# An Antibody Fv Against an HPt Domain, Substitution by Substitution

The target is the HPt domain-containing protein from Cryobacterium.

Target sequence: MTGYVDETVLERLRNDLGGDAATVRRFAWNFVNHWTARAERLEQALAGPDAVEADVVLLSIRSSSCMLGALPLEAESARMLGALSQCDLPGCRLSLATLTGIGEQTCIELAALFPA

Starting antibody Fv, heavy and light chains: VH: EVQLVESGPALVKPTQTLTLTCSFSGFSLSTSDVGVSWIRQPPGKALEWLALIQVLDGNDYITYSSSLKTRLTISKDTSKSQVVLTMTNMDPVDTATYYCARNYSDWDLGISYFDLWGRGTLVTVSS VL: QPVLTQPPSASGTPGQRVTISCSGSSSNIGIFTVSWYQQVPGTAPKLLIYGSSRRPSGVPDRFSGSKSATSASLAISGLQSEDEADYYCAAKDLSLSDAAVFGGGTKLTVL

Here is the predicted structure of the unmutated complex.
Amino acid sequence: MTGYVDETVLERLRNDLGGDAATVRRFAWNFVNHWTARAERLEQALAGPDAVEADVVLLSIRSSSCMLGALPLEAESARMLGALSQCDLPGCRLSLATLTGIGEQTCIELAALFPA
Amino acid sequence: EVQLVESGPALVKPTQTLTLTCSFSGFSLSTSDVGVSWIRQPPGKALEWLALIQVLDGNDYITYSSSLKTRLTISKDTSKSQVVLTMTNMDPVDTATYYCARNYSDWDLGISYFDLWGRGTLVTVSS
Amino acid sequence: QPVLTQPPSASGTPGQRVTISCSGSSSNIGIFTVSWYQQVPGTAPKLLIYGSSRRPSGVPDRFSGSKSATSASLAISGLQSEDEADYYCAAKDLSLSDAAVFGGGTKLTVL
Repeated sequence: MTGYVDETVLERLRNDLGGDAATVRRFAWNFVNHWTARAERLEQALAGPDAVEADVVLLSIRSSSCMLGALPLEAESARMLGALSQCDLPGCRLSLATLTGIGEQTCIELAALFPA
Repeated sequence: EVQLVESGPALVKPTQTLTLTCSFSGFSLSTSDVGVSWIRQPPGKALEWLALIQVLDGNDYITYSSSLKTRLTISKDTSKSQVVLTMTNMDPVDTATYYCARNYSDWDLGISYFDLWGRGTLVTVSS
Repeated sequence: QPVLTQPPSASGTPGQRVTISCSGSSSNIGIFTVSWYQQVPGTAPKLLIYGSSRRPSGVPDRFSGSKSATSASLAISGLQSEDEADYYCAAKDLSLSDAAVFGGGTKLTVL
């Protein structure tokens, strides 16, 4: 494992979908194709601030990360959700660069696992 | 402020086509994860989702209930802030209150919910 | 017949905690988050829970939601007479390609 995507989680997802490898591939590429827009939406929500929007975007990142085995991204999004729930918006903003860096590496690994 | 209001006929005869309009205000369907869904509820029975229209990156994304998709058409008129549902070949079992609702839907593995509902409009299908 | 299964009824006395279950499958609750709706008779549904466990502004913290595997649960603590309503769960469904499937609803009676 290269550290950003846990392939055993992806295998579990495939099995949960009745062995549907094509659907797992589609989920991975939807994540990759929309990551930049999702990160931009989070940045804008934190800058506004719009805490409700930031919470929704982070929940979506954590949920998708959990299902795809993107465990570092899941962990960082969970940390940011924790900070947001304690009204620590500056803490959330400071973590944004870390989250986006992890997200970019996650996308690189997913694209390598599911070549176009 | 943010509102959705359903309009359409209260009575429809069997085999006729139902057209319902959802007029909304206080939000836009443009580039957000925000869409409009139609949900119905027969008297004394459960909620049933019918259709969703949303816009992603300037493109319309439309989804229909798998059980009713051959009878449904959803469209939008952004200039009027309206969404229109058409349902063909109406039958007495289609008697229900029809709701439109704002649907926040991150269309991949994200989250989805209906955060604001219209009051609903009762449509009775009877000869 | 609803894709998600809820008990048709539940009851409690004021001050008690009541739990309403929602059973689904790997094609819906197993993948997607759950939302919960309260419907007072004669009114439109109102969002109670989104993202499986989040409360929108204005919903009291005595309402809570959780999800485990292919099931979800709505808990109402400190039950009050105004909580008497119908409660619905909903989620996306991948196999049907439905943007939402609903449970059959649970009628909560406050004794």

Every structure and every verdict on binding below was computed, not measured in a laboratory.

## CDR-H3 and CDR-L1

Trial 1 made the substitution I111N in heavy-chain CDR-H3 (numbering here runs sequentially along each chain). The predicted effect was negative, and the starting design remained the incumbent. I111 had packed against the target's L59. The model could not place N111 with confidence, so its own contacts can't be read. A likely reason for the result is polarity: asparagine is a poor replacement for a greasy side chain facing a leucine.

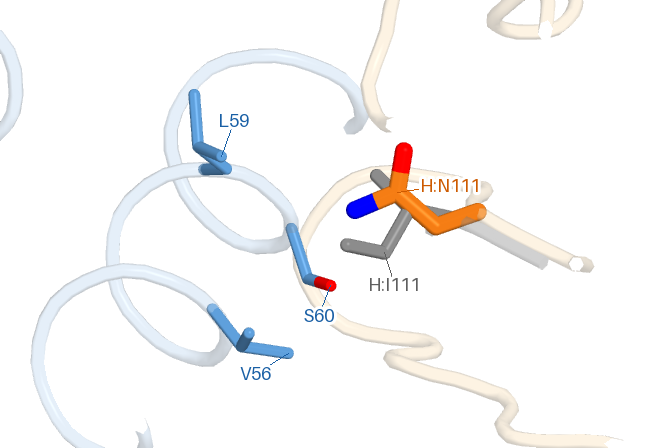
Heavy-chain I111N, with the old side chain in gray, the new one in orange and target residues V56, L59 and S60 in blue. Throughout, dashed lines are the polar contacts of just the one model drawn; the text counts only contacts that most of the models share.

Trial 2 turned to light-chain CDR-L1 with G30F. Here the predicted effect was positive, and F30 was carried forward in a new incumbent. Neither the glycine nor the phenylalanine held a steady contact with the target. The modelled changes lay nearby: the backbone of light-chain I31 gained a hydrogen bond to the target's S63, and light-chain L94 now packed against L13. F30 may have helped indirectly, but the contacts do not show how.

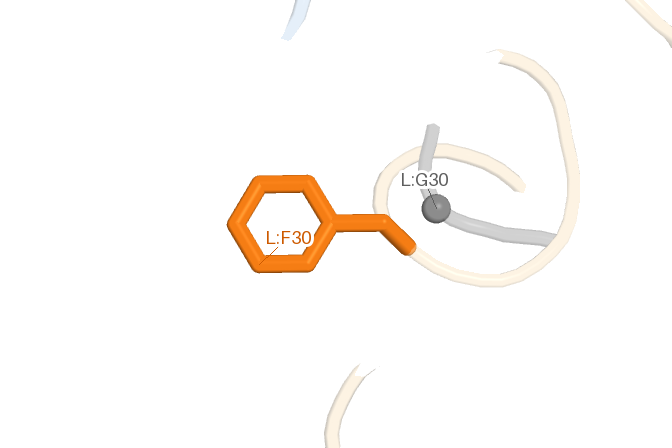
Light-chain G30F, where no target residue lies close enough to be drawn.

Trial 3 tested F32H, two positions along the same loop. The predicted effect was negative, so F32 stayed. In the incumbent, F32 had only a slight contact with the target's S63 and M67, and H32 had no reliable modelled position. Histidine is smaller and more polar than phenylalanine, which may suit the neighborhood of M67 less well, though so light a contact leaves much of the result unexplained.

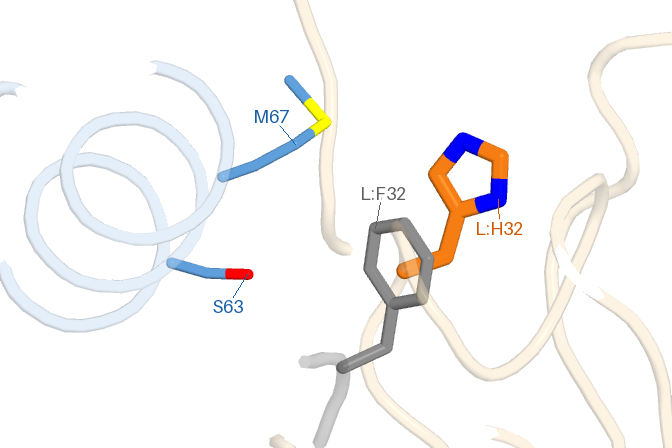
Light-chain F32H beside target residues S63 and M67.

Trial 4 placed D106N in heavy-chain CDR-H3, and the predicted effect was strongly negative. The incumbent kept D106, which formed a salt bridge with the target's R38 and both packed against and hydrogen-bonded to S60. The position of N106 was uncertain. Asparagine is nearly the same size as aspartate but carries no charge, so the probable cost was the salt bridge with R38.

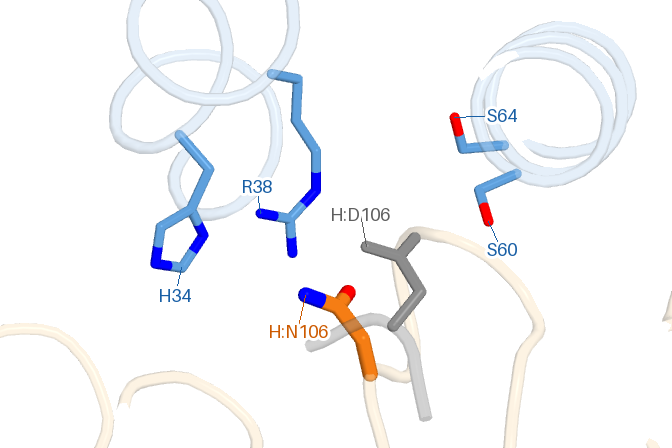
Heavy-chain D106N among target residues H34, R38, S60 and S64.

## CDR-L2 and CDR-H3

Trial 5 introduced R54F in light-chain CDR-L2. Its predicted effect was negative, and the incumbent was unchanged. R54 had done two jobs, pairing its positive charge with the target's D55 and packing against L59. F54 could not be placed confidently. Phenylalanine could in principle still pack, but it has no charge to offer D55, which may account for the loss.

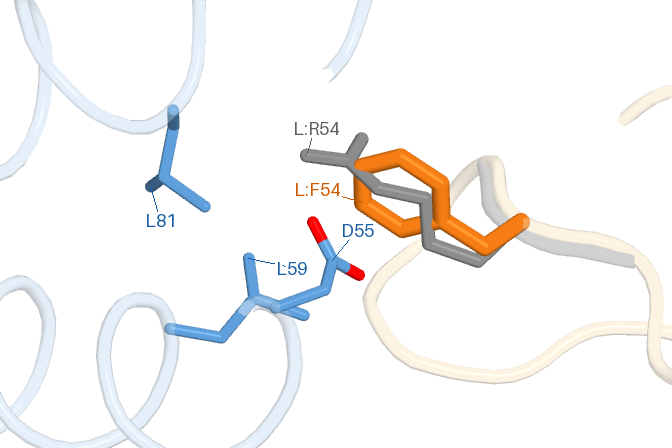
Light-chain R54F, laid onto the earlier pose, near target residues D55, L59 and L81.

Trial 6 substituted D108Y in heavy-chain CDR-H3. The predicted effect was neutral, and the incumbent kept its aspartate. D108 had packed against the target's N30 and formed a salt bridge with R38; Y108 packed against H34 and R38 instead. It seems that an aromatic surface roughly made up for the lost charge pair.

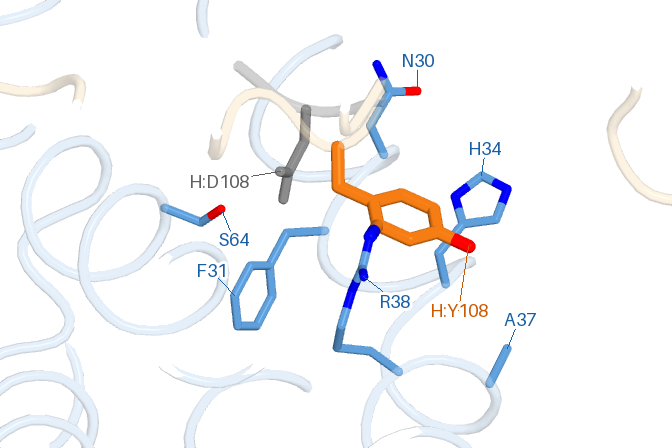
Heavy-chain D108Y among target residues N30, F31, H34, A37, R38 and S64.

Trial 7 returned to light-chain position 54 with R54K, and the predicted effect was strongly negative. Arginine therefore stayed in the incumbent, still paired with the target's D55 and packed against L59. Lysine keeps the positive charge, yet the model found no dependable position for it. Charge alone thus appears insufficient here; arginine's broader, flatter end group may serve both contacts better.

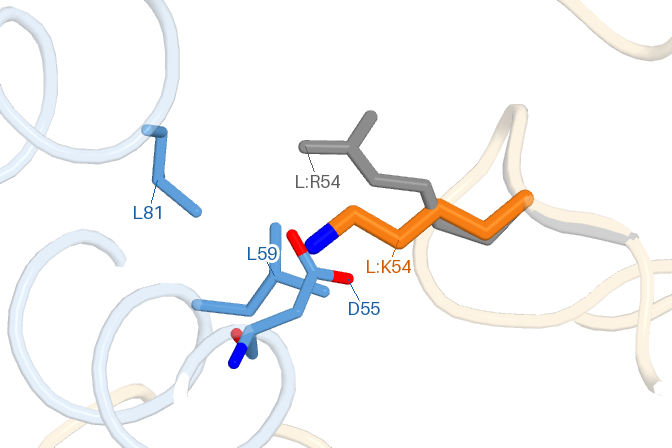
Light-chain R54K, laid onto the earlier pose, near target residues D55, L59 and L81.

Trial 8 tried Y113V, near the end of heavy-chain CDR-H3. This too had a strongly negative predicted effect, and Y113 was retained. The tyrosine had made only a marginal contact with the target's V56, while V113 had no trustworthy placement. Valine is much smaller and lacks the aromatic ring, but so minor a contact does not explain so large a drop.

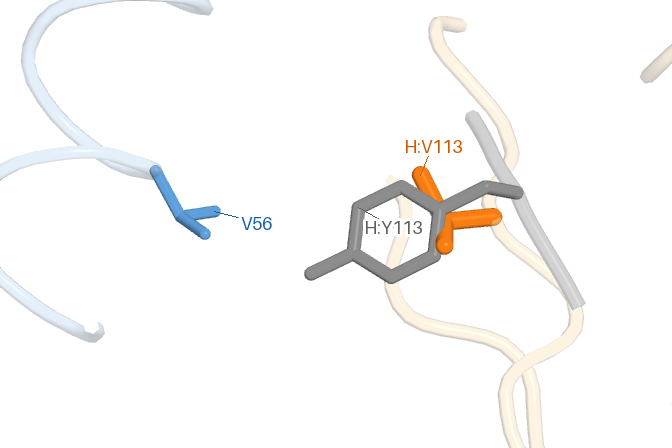
Heavy-chain Y113V, laid onto the earlier pose, beside target residue V56.

## CDR-H3 and CDR-L1 together

Trial 9 combined heavy-chain W107F with light-chain I31M. The predicted effect of the pair was negative, and neither substitution was kept. W107 had packed against and hydrogen-bonded to the target's H34. I31 had packed against M67, while its backbone hydrogen-bonded to S63. Neither new side chain was confidently placed. Phenylalanine offers a smaller aromatic surface than tryptophan, a possible handicap at H34, but the trial cannot divide the blame between the two changes.

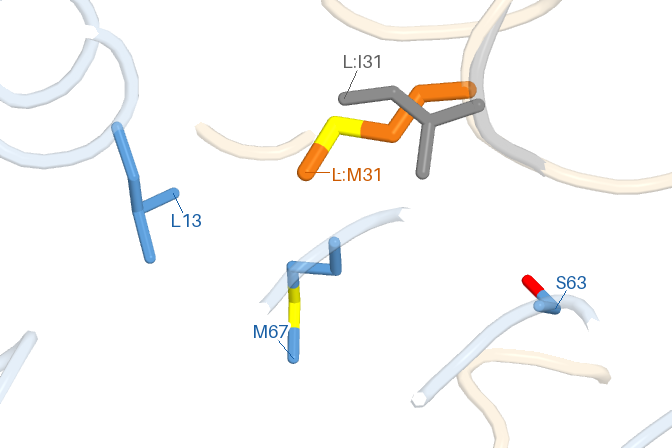
Light-chain I31M, laid onto the earlier pose, near target residues L13, S63 and M67.

Trial 10 paired heavy-chain D108E with light-chain F32W. Together they had a strongly negative predicted effect, so the incumbent held. Before the change, D108 packed against the target's N30 and bridged to R38, and F32 lightly touched S63 and M67. E108 and W32 both lacked a confident position. Each substitution preserved the general character of its residue, charge in one case and aromaticity in the other, but added size. Extra bulk may have been the problem, at one site or both.

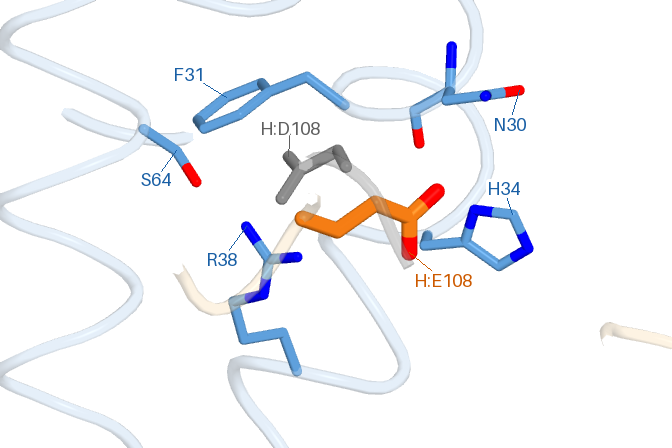
Heavy-chain D108E among target residues N30, F31, H34, R38 and S64.

Trial 11 made one change in light-chain CDR-L1, T33L. The predicted effect was positive, and L33 joined F30 in the incumbent. T33 had no steady target contact, whereas L33 packed against the target's L59 and S63; a larger, greasier side chain plausibly suits L59. Contacts also moved in the heavy chain. D106 gained a salt bridge with R41 and a backbone hydrogen bond to R38, and W107 packed against R38, while D108 lost its salt bridge with R38.

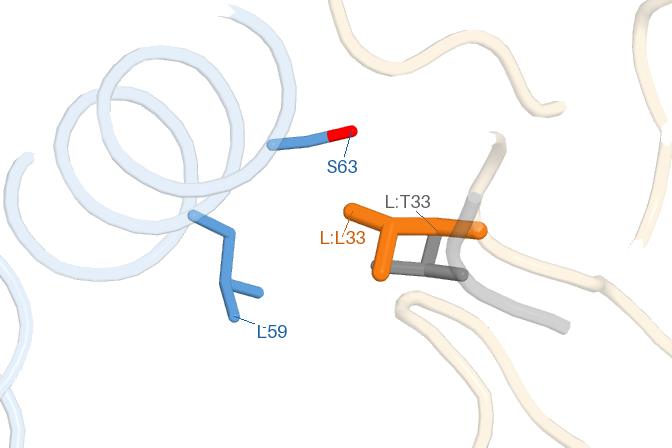
Light-chain T33L facing target residues L59 and S63.

Trial 12 joined heavy-chain L109D in CDR-H3 to light-chain S52N in CDR-L2. The pair's predicted effect was positive, and both were carried forward. L109 had packed against the target's F27, F31, S64 and M67. D109 still packed against F27 and S64 and added a salt bridge with R38, a sensible match of opposite charges. Position 52 had no steady target contact before or after. Elsewhere, light-chain F32 gained packing against F27, and heavy-chain D33 lost its salt bridge with R41. D109 offers the more visible explanation, but the trial does not isolate its contribution from that of N52.

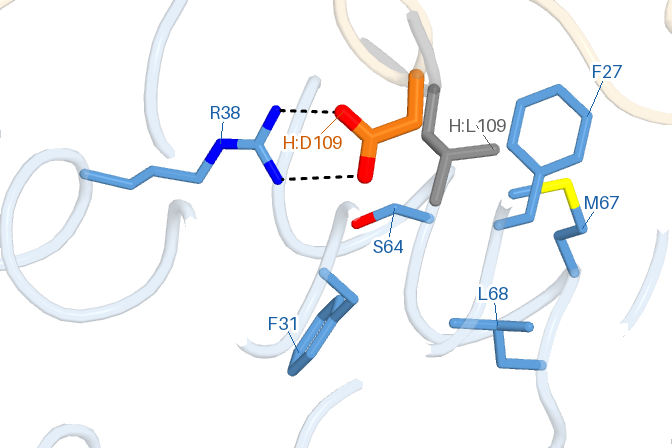
Heavy-chain L109D among target residues F27, F31, R38, S64, M67 and L68.

## CDR-H3, CDR-L2 and the neighboring loops

Trial 13 revisited heavy-chain position 111 with I111P, and the predicted effect was strongly negative. Isoleucine remained in the incumbent, where it packed against the target's V56 and its backbone hydrogen-bonded to S60. P111 packed against V56, L59 and S60, but that backbone bond was gone. So was the one from light-chain I31 to S63, along with the packing of light-chain F32 against F27. Greasy contact alone was evidently not enough; proline's rigid ring may have disturbed the loop.

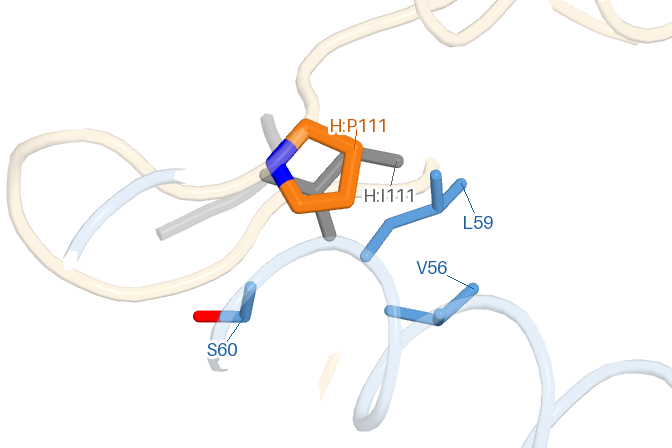
Heavy-chain I111P beside target residues V56, L59 and S60.

Trial 14 put G51Y into light-chain CDR-L2. The predicted effect was strongly negative, leaving G51 in place. The glycine had just grazed the target's L59, while Y51 packed against both V56 and L59. That local gain came with a shifted pose in which heavy-chain D106 lost its salt bridges with R38 and R41. The tyrosine's bulk may have forced the shift, at a price the new packing did not repay.

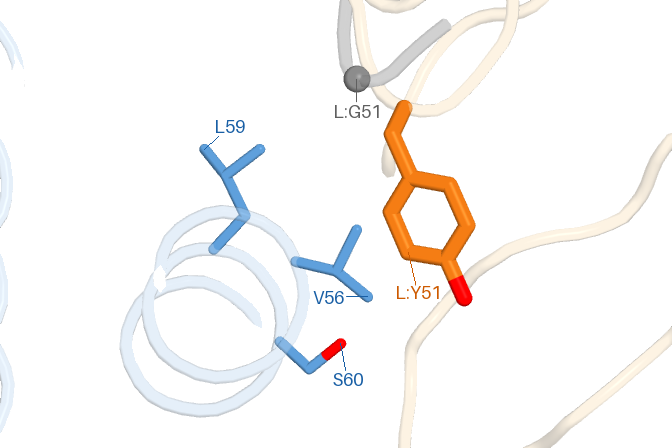
Light-chain G51Y near target residues V56, L59 and S60.

Trial 15 combined heavy-chain D57Y in CDR-H2 with light-chain L33N in CDR-L1. The predicted effect was strongly negative, and both substitutions were dropped. D57 had made only a faint contact with the target's A37, whereas L33 had packed against L59 and S63. Neither replacement had a reliable modelled position. Polar asparagine is a poor match for L59, which may explain part of the result, but Y57 could also have contributed.

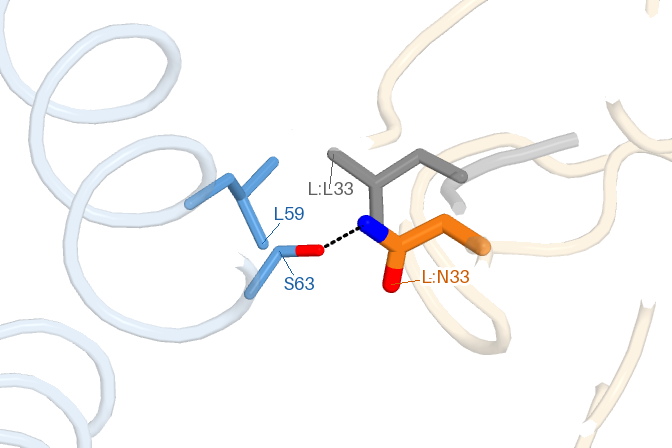
Light-chain L33N facing target residues L59 and S63.

The overall best was the design from trial 12, carrying heavy-chain L109D and light-chain G30F, T33L and S52N. Its predicted improvement over the start was large, though its modelled interface deserves only moderate confidence.

Final antibody Fv, heavy and light chains: VH: EVQLVESGPALVKPTQTLTLTCSFSGFSLSTSDVGVSWIRQPPGKALEWLALIQVLDGNDYITYSSSLKTRLTISKDTSKSQVVLTMTNMDPVDTATYYCARNYSDWDDGISYFDLWGRGTLVTVSS VL: QPVLTQPPSASGTPGQRVTISCSGSSSNIFIFLVSWYQQVPGTAPKLLIYGNSRRPSGVPDRFSGSKSATSASLAISGLQSEDEADYYCAAKDLSLSDAAVFGGGTKLTVL

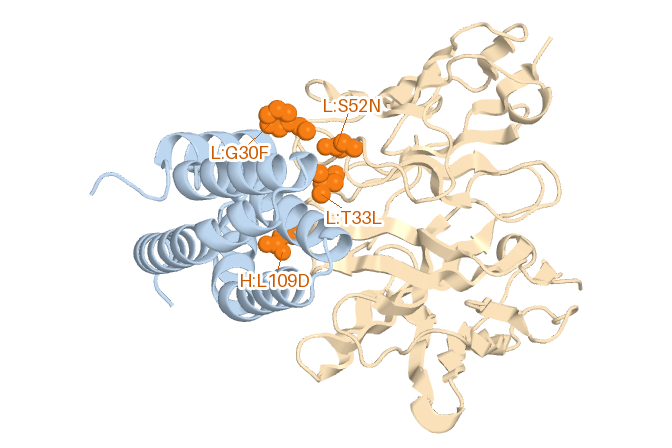
The whole final complex, with the target in pale blue, the binder in pale orange and the side chains that differ from the start as orange spheres.

## What this target wants from a binder

The predictions favor negative charge in heavy-chain CDR-H3, facing the target's arginines. D106, which bridges to R38 and R41 in the final model, has the clearest support, since removing its charge alone was strongly unfavorable. D109 adds a bridge to R38, but its benefit was seen only alongside N52. Position 108 is less strict: tyrosine matched aspartate, and glutamate failed only in company with another change.

Around the target's V56, L59 and S63, the predictions favor greasy side chains that fit without disturbing the loops. Heavy-chain I111 outperformed both asparagine and proline, and light-chain L33 improved on threonine. Light-chain F32 was better than histidine, while tryptophan there was tested only in a pair. F30 helped and Y113 mattered, for reasons the contacts leave open.

Light-chain position 54 calls for arginine, facing D55 and L59; neither phenylalanine nor lysine replaced it. At light-chain position 51, small glycine is favored over bulky tyrosine. W107 and I31 are best kept for now, as they were changed only together.

The main things to avoid are losing the charge at D106, placing a polar side chain at heavy-chain position 111, and accepting new local packing that shifts the whole pose.